# Fitting a minibinder to a four-helix bundle

The surface covered by the binder lay across several helices and a connecting loop of a four helix bundle protein from Acidobacteriota. It combined hydrophobic side chains with positively charged arginines and lysine. All structures and outcomes here came from computational prediction, and none was measured in an assay.

Target sequence: MAAPELLERTHVFALAVLRFCRRLPHSPEAREAAAQLRRAANSVRSNYRAARRGRSRAEFQAKLGIVFEEADECAGWLEYLRDGNIRHDPALVEEARALARIFAKAVKTTRANTIRLRNLPSS

Starting binder, 73 residues: MSKKDIANLEYETLEAKMIGLQFFMVDLIAKIESSSKKNPKKYKKAKKKLKKAKNIYKKLLKKVKKVVKKMKK

Predicted starting complex, target first:
């Protein structure tokens, strides 16, 4: 099946993060970073999947905002682990940054063109 | 069918089109990011498609504004 590139890409990213975290040392600082990184990466995957299943533009935009924040957080934790000399995966850092850039632009593109329709009368 | 019912149907039709267009635009953004230096032809194609999609989205948004006004009376 030809899945939308980004659905598969965010899934693969989350799995790559999971494998990366398995290779981290068990020190307190590494364990804390691993927990946060796994949570953030899974949130990228799950919230983008939820965004594709949403039935309103408002829901899509809200989910995209979350996906962006979590992708950016992934990049932050990966850079923290690199700069702290704990473990570095340059391809994974680059992928987290690319996803953050993609979703930042997606938020801007869809938010700038959205009207809130919350106060429409129902019938 | 009332005028309000007709306006509600128009709104739902426009919303569905715009949701699909949002998916399309986000996928194009991902293609543009991944294809910049490595595939100039694919990059240019995706940028053209995104520009067209943004223009269509703007036009649909204007239609939504008009339909919303009908729904509010």
């Amino acid at each position: 099946m030809a899945a939308p590139e980004l659905l598969e890409r965010t899934h693969v990213f989350a799995l790559a993060v999971l494998r990366f975290c398995r290779r981290l040392p068990h020190s307190p600082e590494a364990r804390e970073a691993a927990a946060q990184l796994r949570r953030a990466a899974n949130s990228v995957r799950s919230n983008y999947r939820a965004a594709r299943r949403g039935r309103s533009r408002a829901e899509f935009q809200a989910k995209l905002g979350i996906v962006f924040e979590e992708a950016d957080e992934c990049a932050g934790w990966l850079e923290y682990l690199r700069d702290g000399n704990i473990r570095h995966d340059p391809a994974l850092v680059e992928e987290a940054r690319a996803l953050a850039r993609i979703f930042a632009k997606a938020v801007k593109t869809t938010r700038a063109n959205t009207i809130r329709l919350r106060n429409l009368p129902s019938s | 069918m009332s005028k309000k019912d007709i306006a509600n149907l128009e709104y739902e039709t426009l919303e569905a089109k715009m949701i699909g267009l949002q998916f399309f635009m986000v996928d194009l953004i991902a293609k543009i990011e991944s294809s910049s230096k490595k595939n100039p032809k694919k990059y240019k194609k995706a940028k053209k498609k995104l520009k067209k999609a943004k223009n269509i989205y703007k036009k649909l948004l204007k239609k939504v504004k008009k339909v919303v006004k009908k729904m509010k009376k």

The binder's first helix made most of the starting contacts. Its E15, D27 and E33 formed salt bridges with target R57, R52 and R101, respectively. Between them, binder F23, V26, I29 and A30 lay on a patch that included target L6, Y48, F60 and I102. The second helix added contacts around target T109 and N113.

Each trial was compared with the baseline, the best design up to that point.

## Trial 1: K54V+L61E

When K54V+L61E was introduced, the prediction was tighter binding. Both positions sat on the binder's second helix. The shorter V54 only grazed target T109, where lysine had packed, while position 61 traded packing on target N113 for a salt bridge with target R57. The new charge pair plausibly helped, although its effect was not isolated. Both mutations entered the baseline.

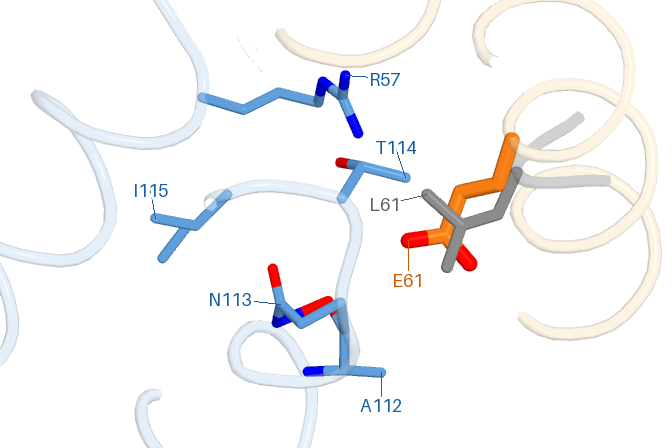
L61E near target R57 and N113, with the old side chain gray, the new one orange and target residues blue, as in all close-ups. Throughout, dashed lines are the polar contacts of just the one model drawn; a bond that most other predictions lack is treated as absent in the text.

## Trial 2: F23Y+E33Y

F23Y+E33Y left the design a weaker predicted binder. Y23 still rested on target R52 and F60 and added a hydrogen bond to the R52 backbone. Y33 lay against target R101, I102 and K105 but, being uncharged, lost the salt bridge to R101. That loss may have outweighed the new contacts. Neither mutation was kept.

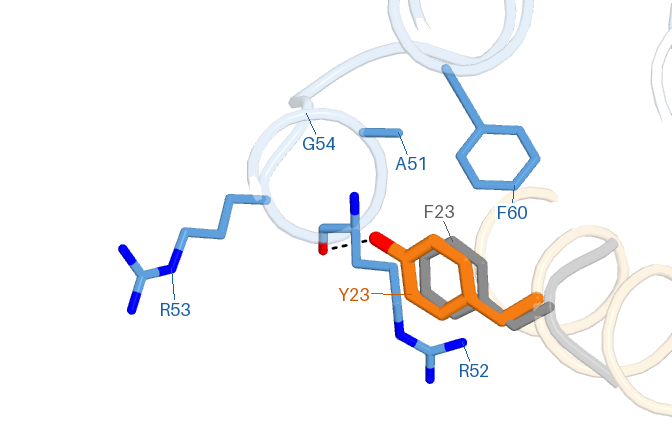
F23Y beside target R52 and F60.

## Trial 3: F23L+D27I+E61D

F23L+D27I+E61D was predicted to be strongly detrimental to binding. No reliable complex emerged, so the new contacts could not be read. The mutations removed an aromatic ring from beside target F60, eliminated the acid paired with target R52 and shortened the one paired with target R57. Any of these could have contributed, and the baseline stood.

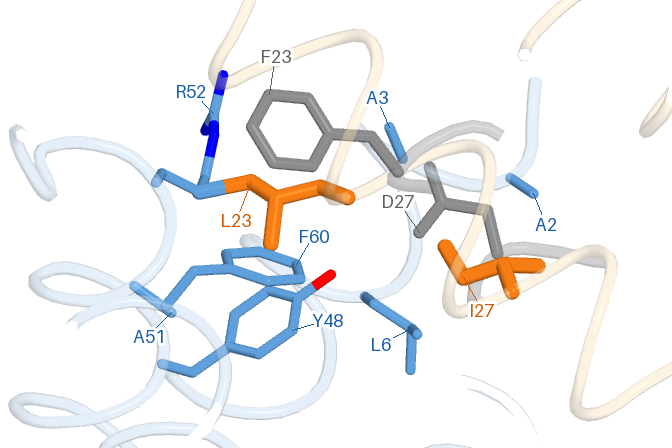
D27I and F23L near target Y48, R52 and F60.

## Trial 4: M18W+I29Y+E61Q

M18W+I29Y+E61Q pushed predicted binding sharply downward, again without a trustworthy binding arrangement. Binder M18 had touched target R57, and I29 had nestled among target I102, K105, A106 and T109. Two large rings may have been hard to accommodate together, and Q61 also lacked the charge for a salt bridge. All three were dropped.

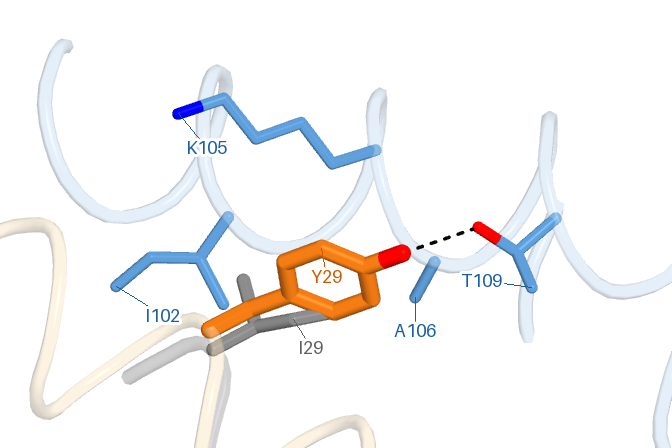
I29Y among target I102, K105, A106 and T109.

## Trial 5: F23H+E61N

With F23H+E61N, the model showed much looser binding. The binder sat differently on the target: H23 left target R52 and F60 and merely brushed R118, while N61 had only a glancing contact with target K63. With the whole binder displaced, these contacts said little about either side chain's fit at the original site. The baseline was unchanged.

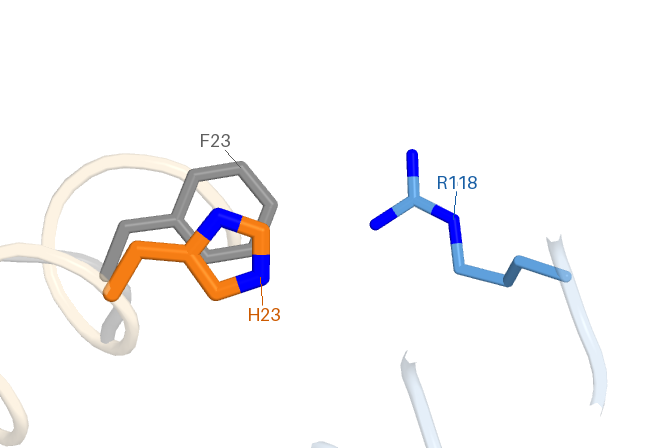
F23H and target R118, with the previous binder overlaid on this trial's pose.

## Trial 6: F23H+K31E+S34W

F23H+K31E+S34W made the design a stronger predicted binder. This time H23 packed on target R52 and F60, as phenylalanine had, so histidine could occupy this site.

Further along the first helix, K31 had only skimmed target E5, whereas E31 hydrogen-bonded to the backbone of target A3. Serine 34 of the binder had lacked a stable contact, but W34 spread its broad ring over target A3, P4 and R9. Binder E33 also gained a salt bridge to target R9 and packing on A98, though it approached the like-charged E94. Extending the interface toward the target's N-terminus probably explained the gain, and all three mutations were carried forward.

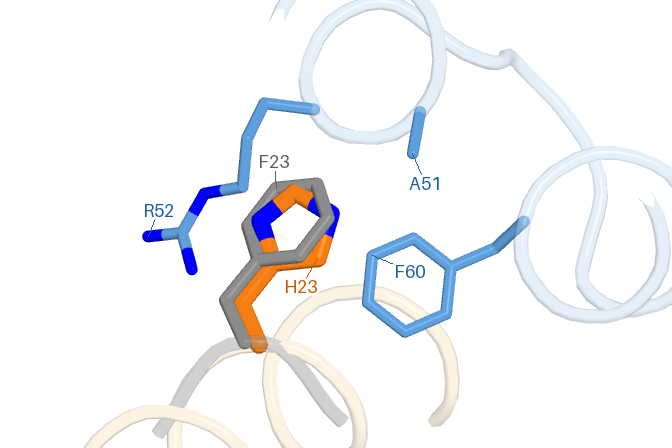
F23H beside target A51, R52 and F60.

## Trial 7: E15Y+Q22S+E33Y

E15Y+Q22S+E33Y was expected to be highly detrimental to binding, and the model could not place the binder with confidence. The tyrosines replaced acids that had paired with target R57, R9 and R101, while serine shortened a side chain that had spanned target R57, F60 and T110. Losing several anchors at once was a plausible cause. None was retained.

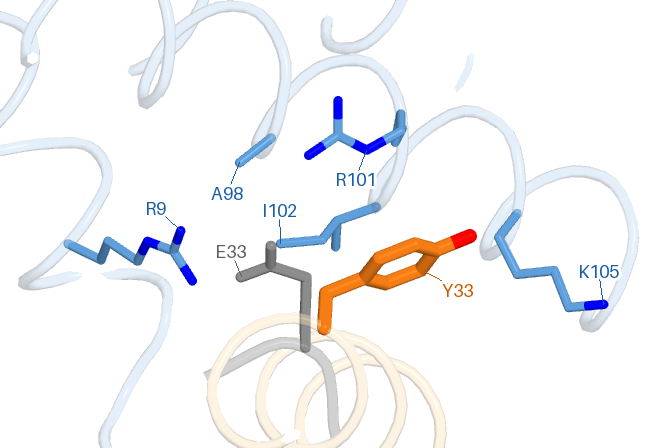
E33Y near target R9, R101 and I102.

## Trial 8: E15Y+V54I

E15Y+V54I moved predicted binding downward. Y15 kept the hydrogen bond to the target R57 backbone and packed on target S56, R57 and S123, but the salt bridge was gone. Binder I19 and Y57 also lost contact with that arginine. Firmer packing of I54 on target T109 apparently did not compensate, and the baseline held.

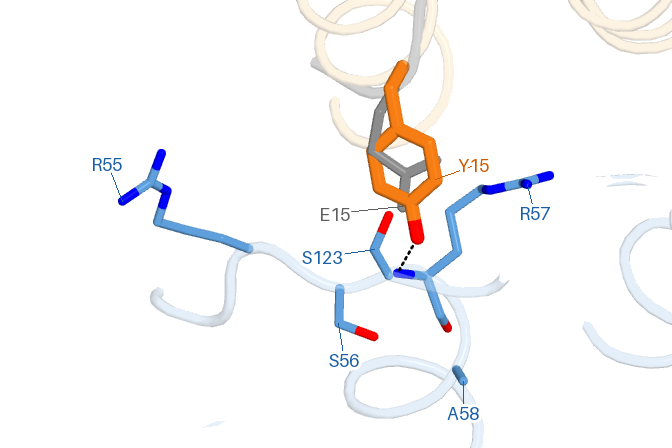
E15Y near target S56, R57 and S123.

## Trial 9: K42E+E61Q

On introducing K42E+E61Q, predicted binding stayed about steady. Binder position 42 lost its contact with target A2. In this baseline, E61 packed on target N113 and no longer bridged to R57, so glutamine could do a similar job, touching target A112 and N113. Neither original charge seemed essential here, but the mutations were not adopted.

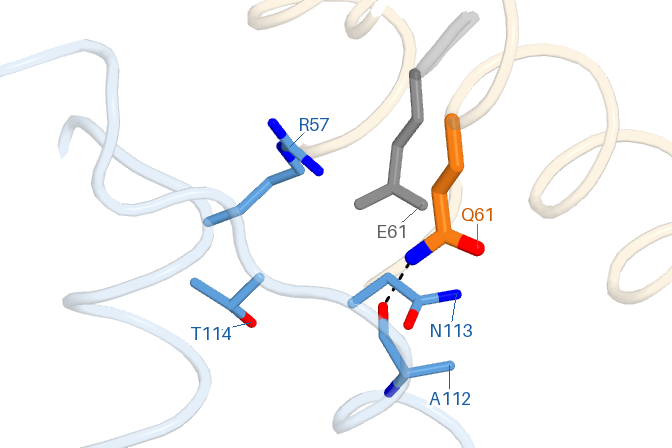
E61Q near target R57, A112 and N113.

## Trial 10: I19S+E33W+Y57M

I19S+E33W+Y57M left a far weaker binder in the prediction. I19 had covered target R55, S56 and R57, whereas serine reached only S56, adding a hydrogen bond to its backbone. W33 packed on target R101 and I102 without either salt bridge, and binder M57 lost target N113. New hydrogen bonds evidently could not offset the lost packing and charge pairing. The set was discarded.

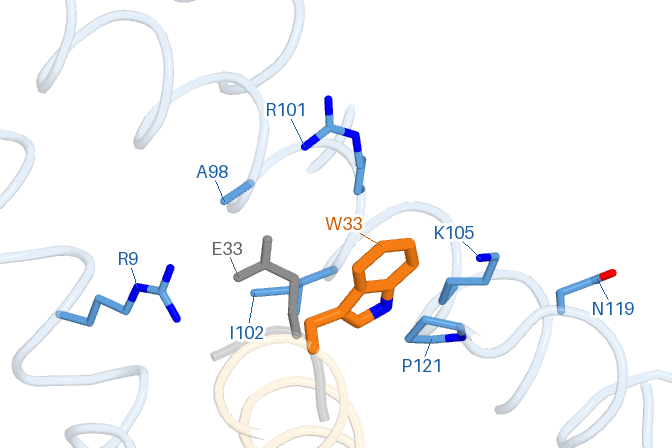
E33W near target R9, R101 and I102.

## Trial 11: D27Y+N39I

D27Y+N39I was predicted to be detrimental to binding. Y27 gave up the salt bridge to target R52 and found no lasting partner. In the binder's loop, I39 packed more closely on target M1, but binder V26 lost target Y48 and A106, and W34 lost target R9. Central contacts seemed to matter more than a gain at the edge, and the baseline remained.

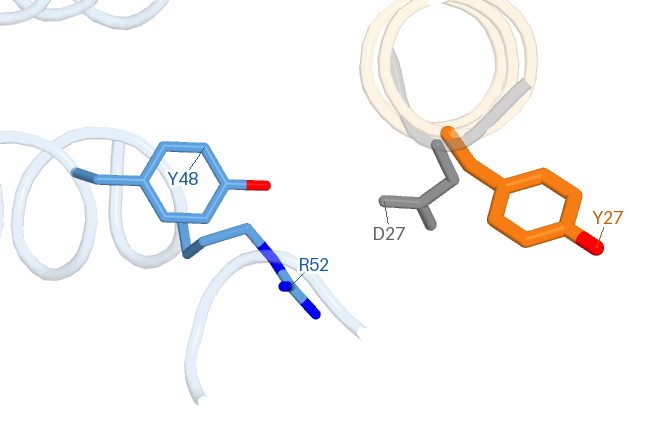
D27Y near target Y48 and R52.

## Trial 12: E15D+I29W+Y57K

E15D+I29W+Y57K left predicted binding essentially where it was. D15 preserved all of glutamate's interactions with target R57. W29 lost target I102 but hydrogen-bonded to T109, showing that a large ring could fit here. Binder K57 shifted from target R57 and N113 to T110 and the R111 backbone. Binder Y11 gained contacts while E33 and W34 lost target R9, so gains and losses may have cancelled. Nothing was carried forward.

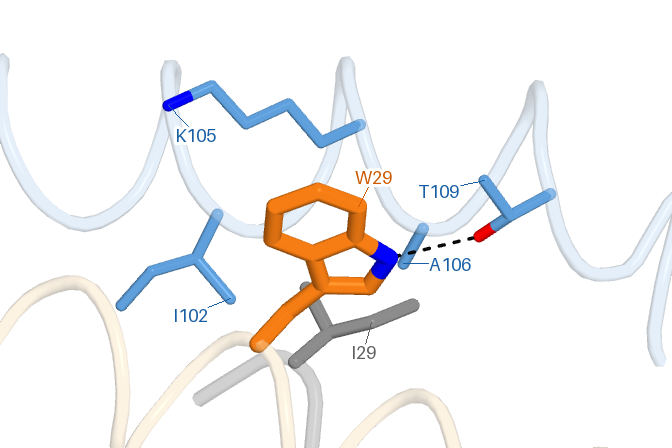
I29W among target I102, K105, A106 and T109.

## Trial 13: Q22I+E33F

When Q22I+E33F was introduced, modelled binding became looser. I22 touched the same target residues as glutamine: R57, F60 and T110. F33 packed on target R101, I102, K105 and P121 but forfeited both salt bridges. The lost charge was the more visible explanation, although a cost from isoleucine could not be excluded. Both were dropped.

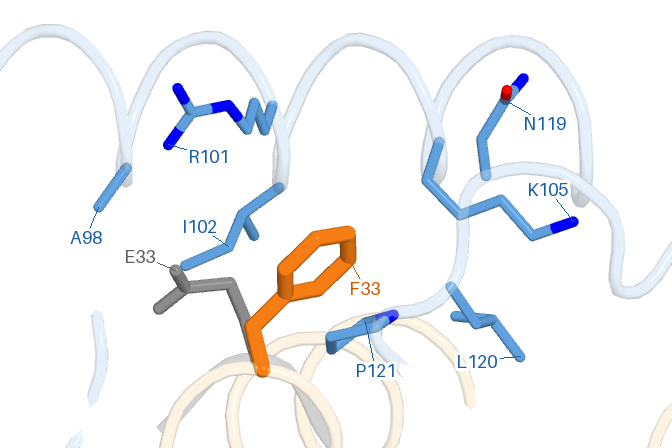
E33F near target R101, I102, K105 and P121.

## Trial 14: I19T+D27N+E33A

I19T+D27N+E33A produced a much weaker predicted binder. T19 hydrogen-bonded to the target R57 backbone but packed only on S56. N27 lost the salt bridge to target R52, and A33 retained only target I102. Binder V26 also lost target Y48. Removing two acids from this arginine-rich surface probably compounded the reduced packing, and the baseline stood.

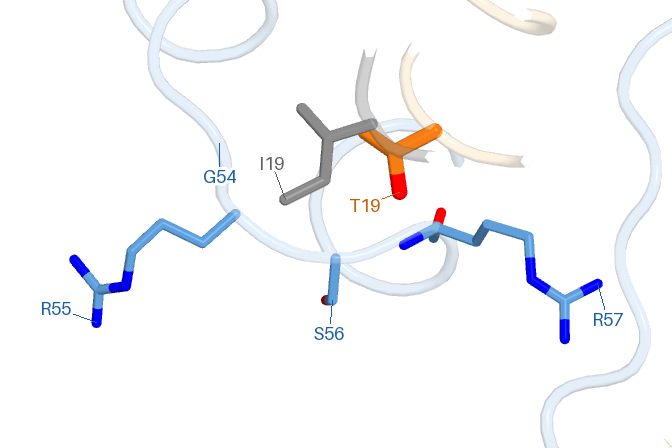
I19T beside target R55, S56 and R57.

## Trial 15: I19L+Y57R+K58F

I19L+Y57R+K58F was predicted to be roughly neutral for binding. Unlike serine or threonine, L19 still covered target R55, S56 and R57, and it also reached F60, suggesting that hydrophobic bulk suited this spot. The binder's new R57 replaced packing with hydrogen bonds to target N113 and the T109 backbone, while F58 made no stable contact. Binder E15 lost its packing and backbone hydrogen bond with target R57. The baseline was retained.

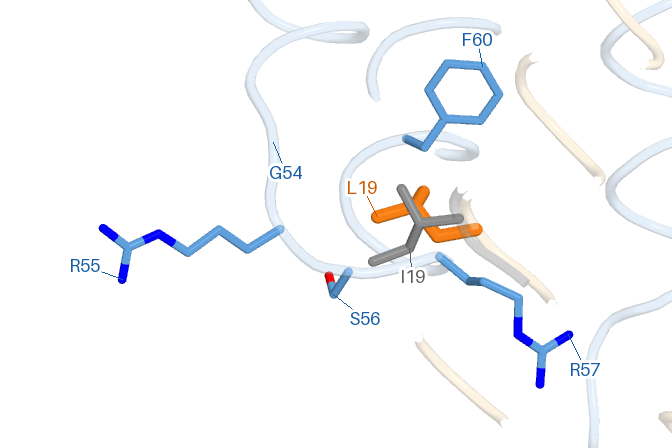
I19L beside target R55, S56, R57 and F60.

## Trial 16: I29V+A30M

I29V+A30M drove predicted binding downward. The smaller V29 no longer reached target A106 or T109. M30 added target A3 to alanine's contacts with L6 and I102, but binder E33 lost target A98 and W34 lost target R9. Valine may have underfilled one site while methionine crowded the next. Neither was kept.

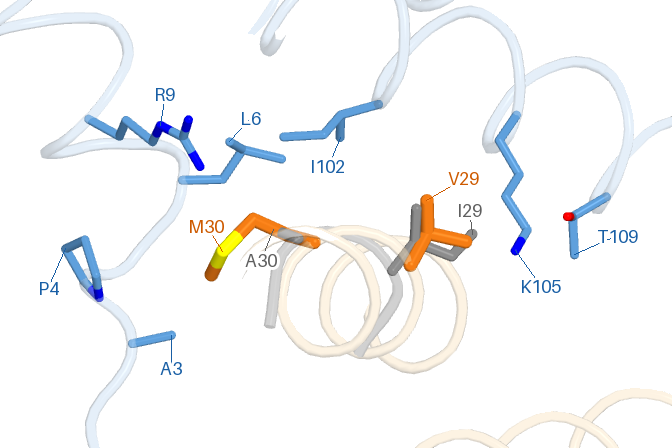
I29V and A30M near target L6, I102, K105 and T109.

## Trial 17: A30V+E61I

With A30V+E61I, the prediction was looser binding. V30 touched target L6 but lost I102, and binder V26 lost target Y48 and A106. I61 made only slight contact with target N113. The branched valine may have held the helix away from the target, consistent with limited room at binder position 30. The baseline did not change.

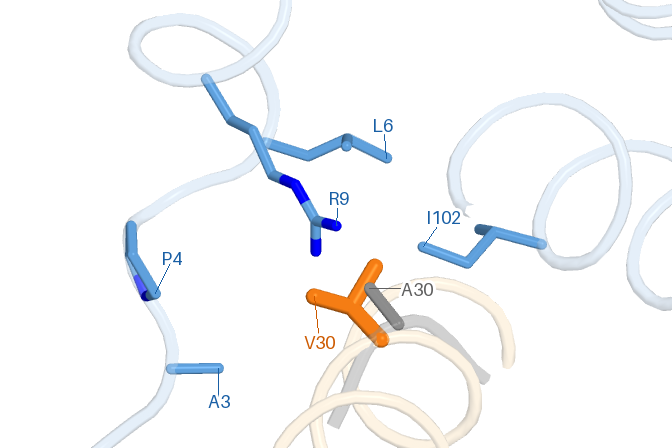
A30V near target L6 and I102.

## Trial 18: E33D+E61N

E33D+E61N left the design about an equally good binder by prediction. The shorter D33 lost target R9 and A98 but kept the R101 salt bridge and I102 packing, and it no longer sat near target E94. N61 exchanged packing on target N113 for a hydrogen bond to target R57. One salt bridge at binder position 33 appeared sufficient in this setting. The mutations were not adopted.

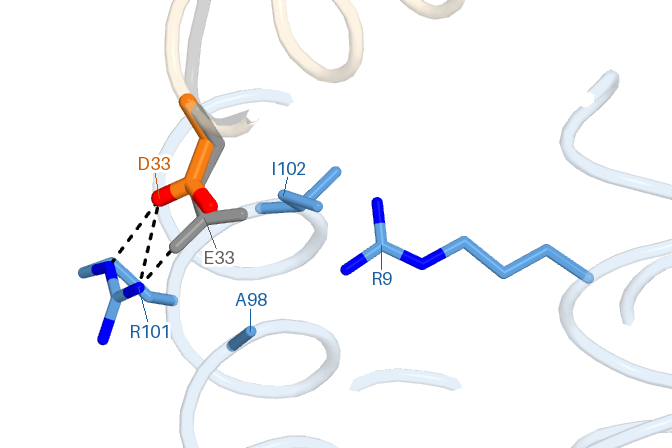
E33D near target R9, R101 and I102.

## Trial 19: H23S+V64Y

H23S+V64Y was predicted to be detrimental to binding. S23 still touched target F60 but replaced packing on R52 with a hydrogen bond, and binder V26 lost target Y48. Y64 packed on target R57, which valine had only grazed. Losing the ring at binder position 23 may have cost more than this added, and both mutations were dropped.

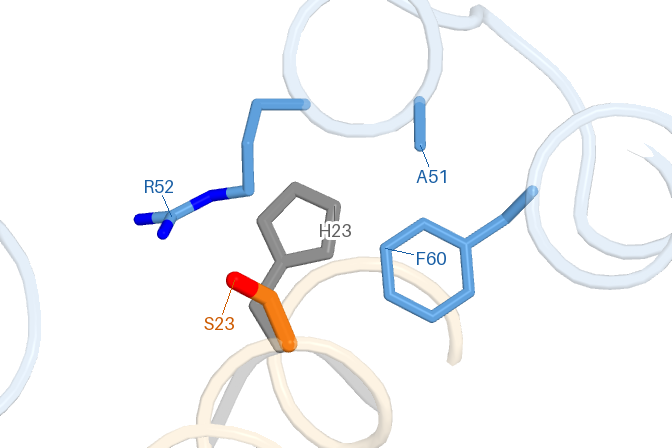
H23S beside target R52 and F60.

## The resulting design

The best design came from trial 6 and carried F23H+K31E+S34W+K54V+L61E. It was predicted to bind far better than the starting binder, with a confidently modelled interface.

Final sequence: MSKKDIANLEYETLEAKMIGLQHFMVDLIAEIEWSSKKNPKKYKKAKKKLKKAVNIYKKLEKKVKKVVKKMKK

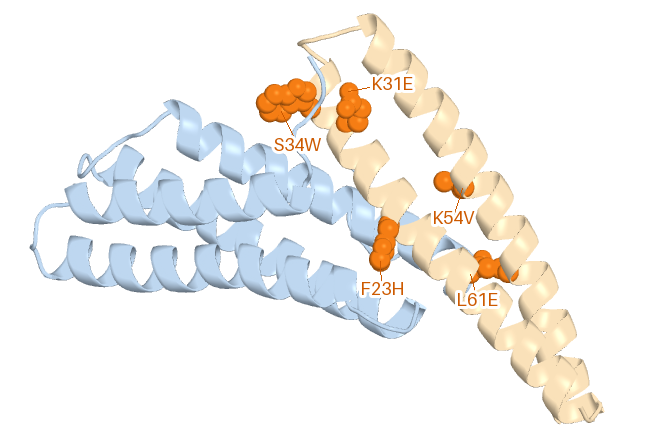
The final complex, with the target pale blue, the binder pale orange and side chains that differ from the start as orange spheres.

## What this target wanted from a binder

Because every trial combined mutations, the preferences at single positions remained inferences. The predictions favored a first helix with acids at binder positions 15, 27 and 33, facing target R57, R52 and R101. Aspartate was tolerated at 15 and 33, but every trial that removed one of these three charges fared worse, even when an aromatic ring added packing.

Between the acids, the predictions favored isoleucine or leucine at binder position 19, glutamine at 22, a ring such as histidine at 23, isoleucine or tryptophan at 29 and a small alanine at 30. Binder V26 was never mutated, but its contact with target Y48 disappeared in several weaker designs. Binder E31 and W34, introduced together, extended the interface over the target's N-terminal end, while positions 57 and 61 on the second helix accepted several polar side chains.

The changes to avoid, by these predictions, were neutralizing the three acids, putting small polar residues at binder positions 19 or 23, and enlarging position 30.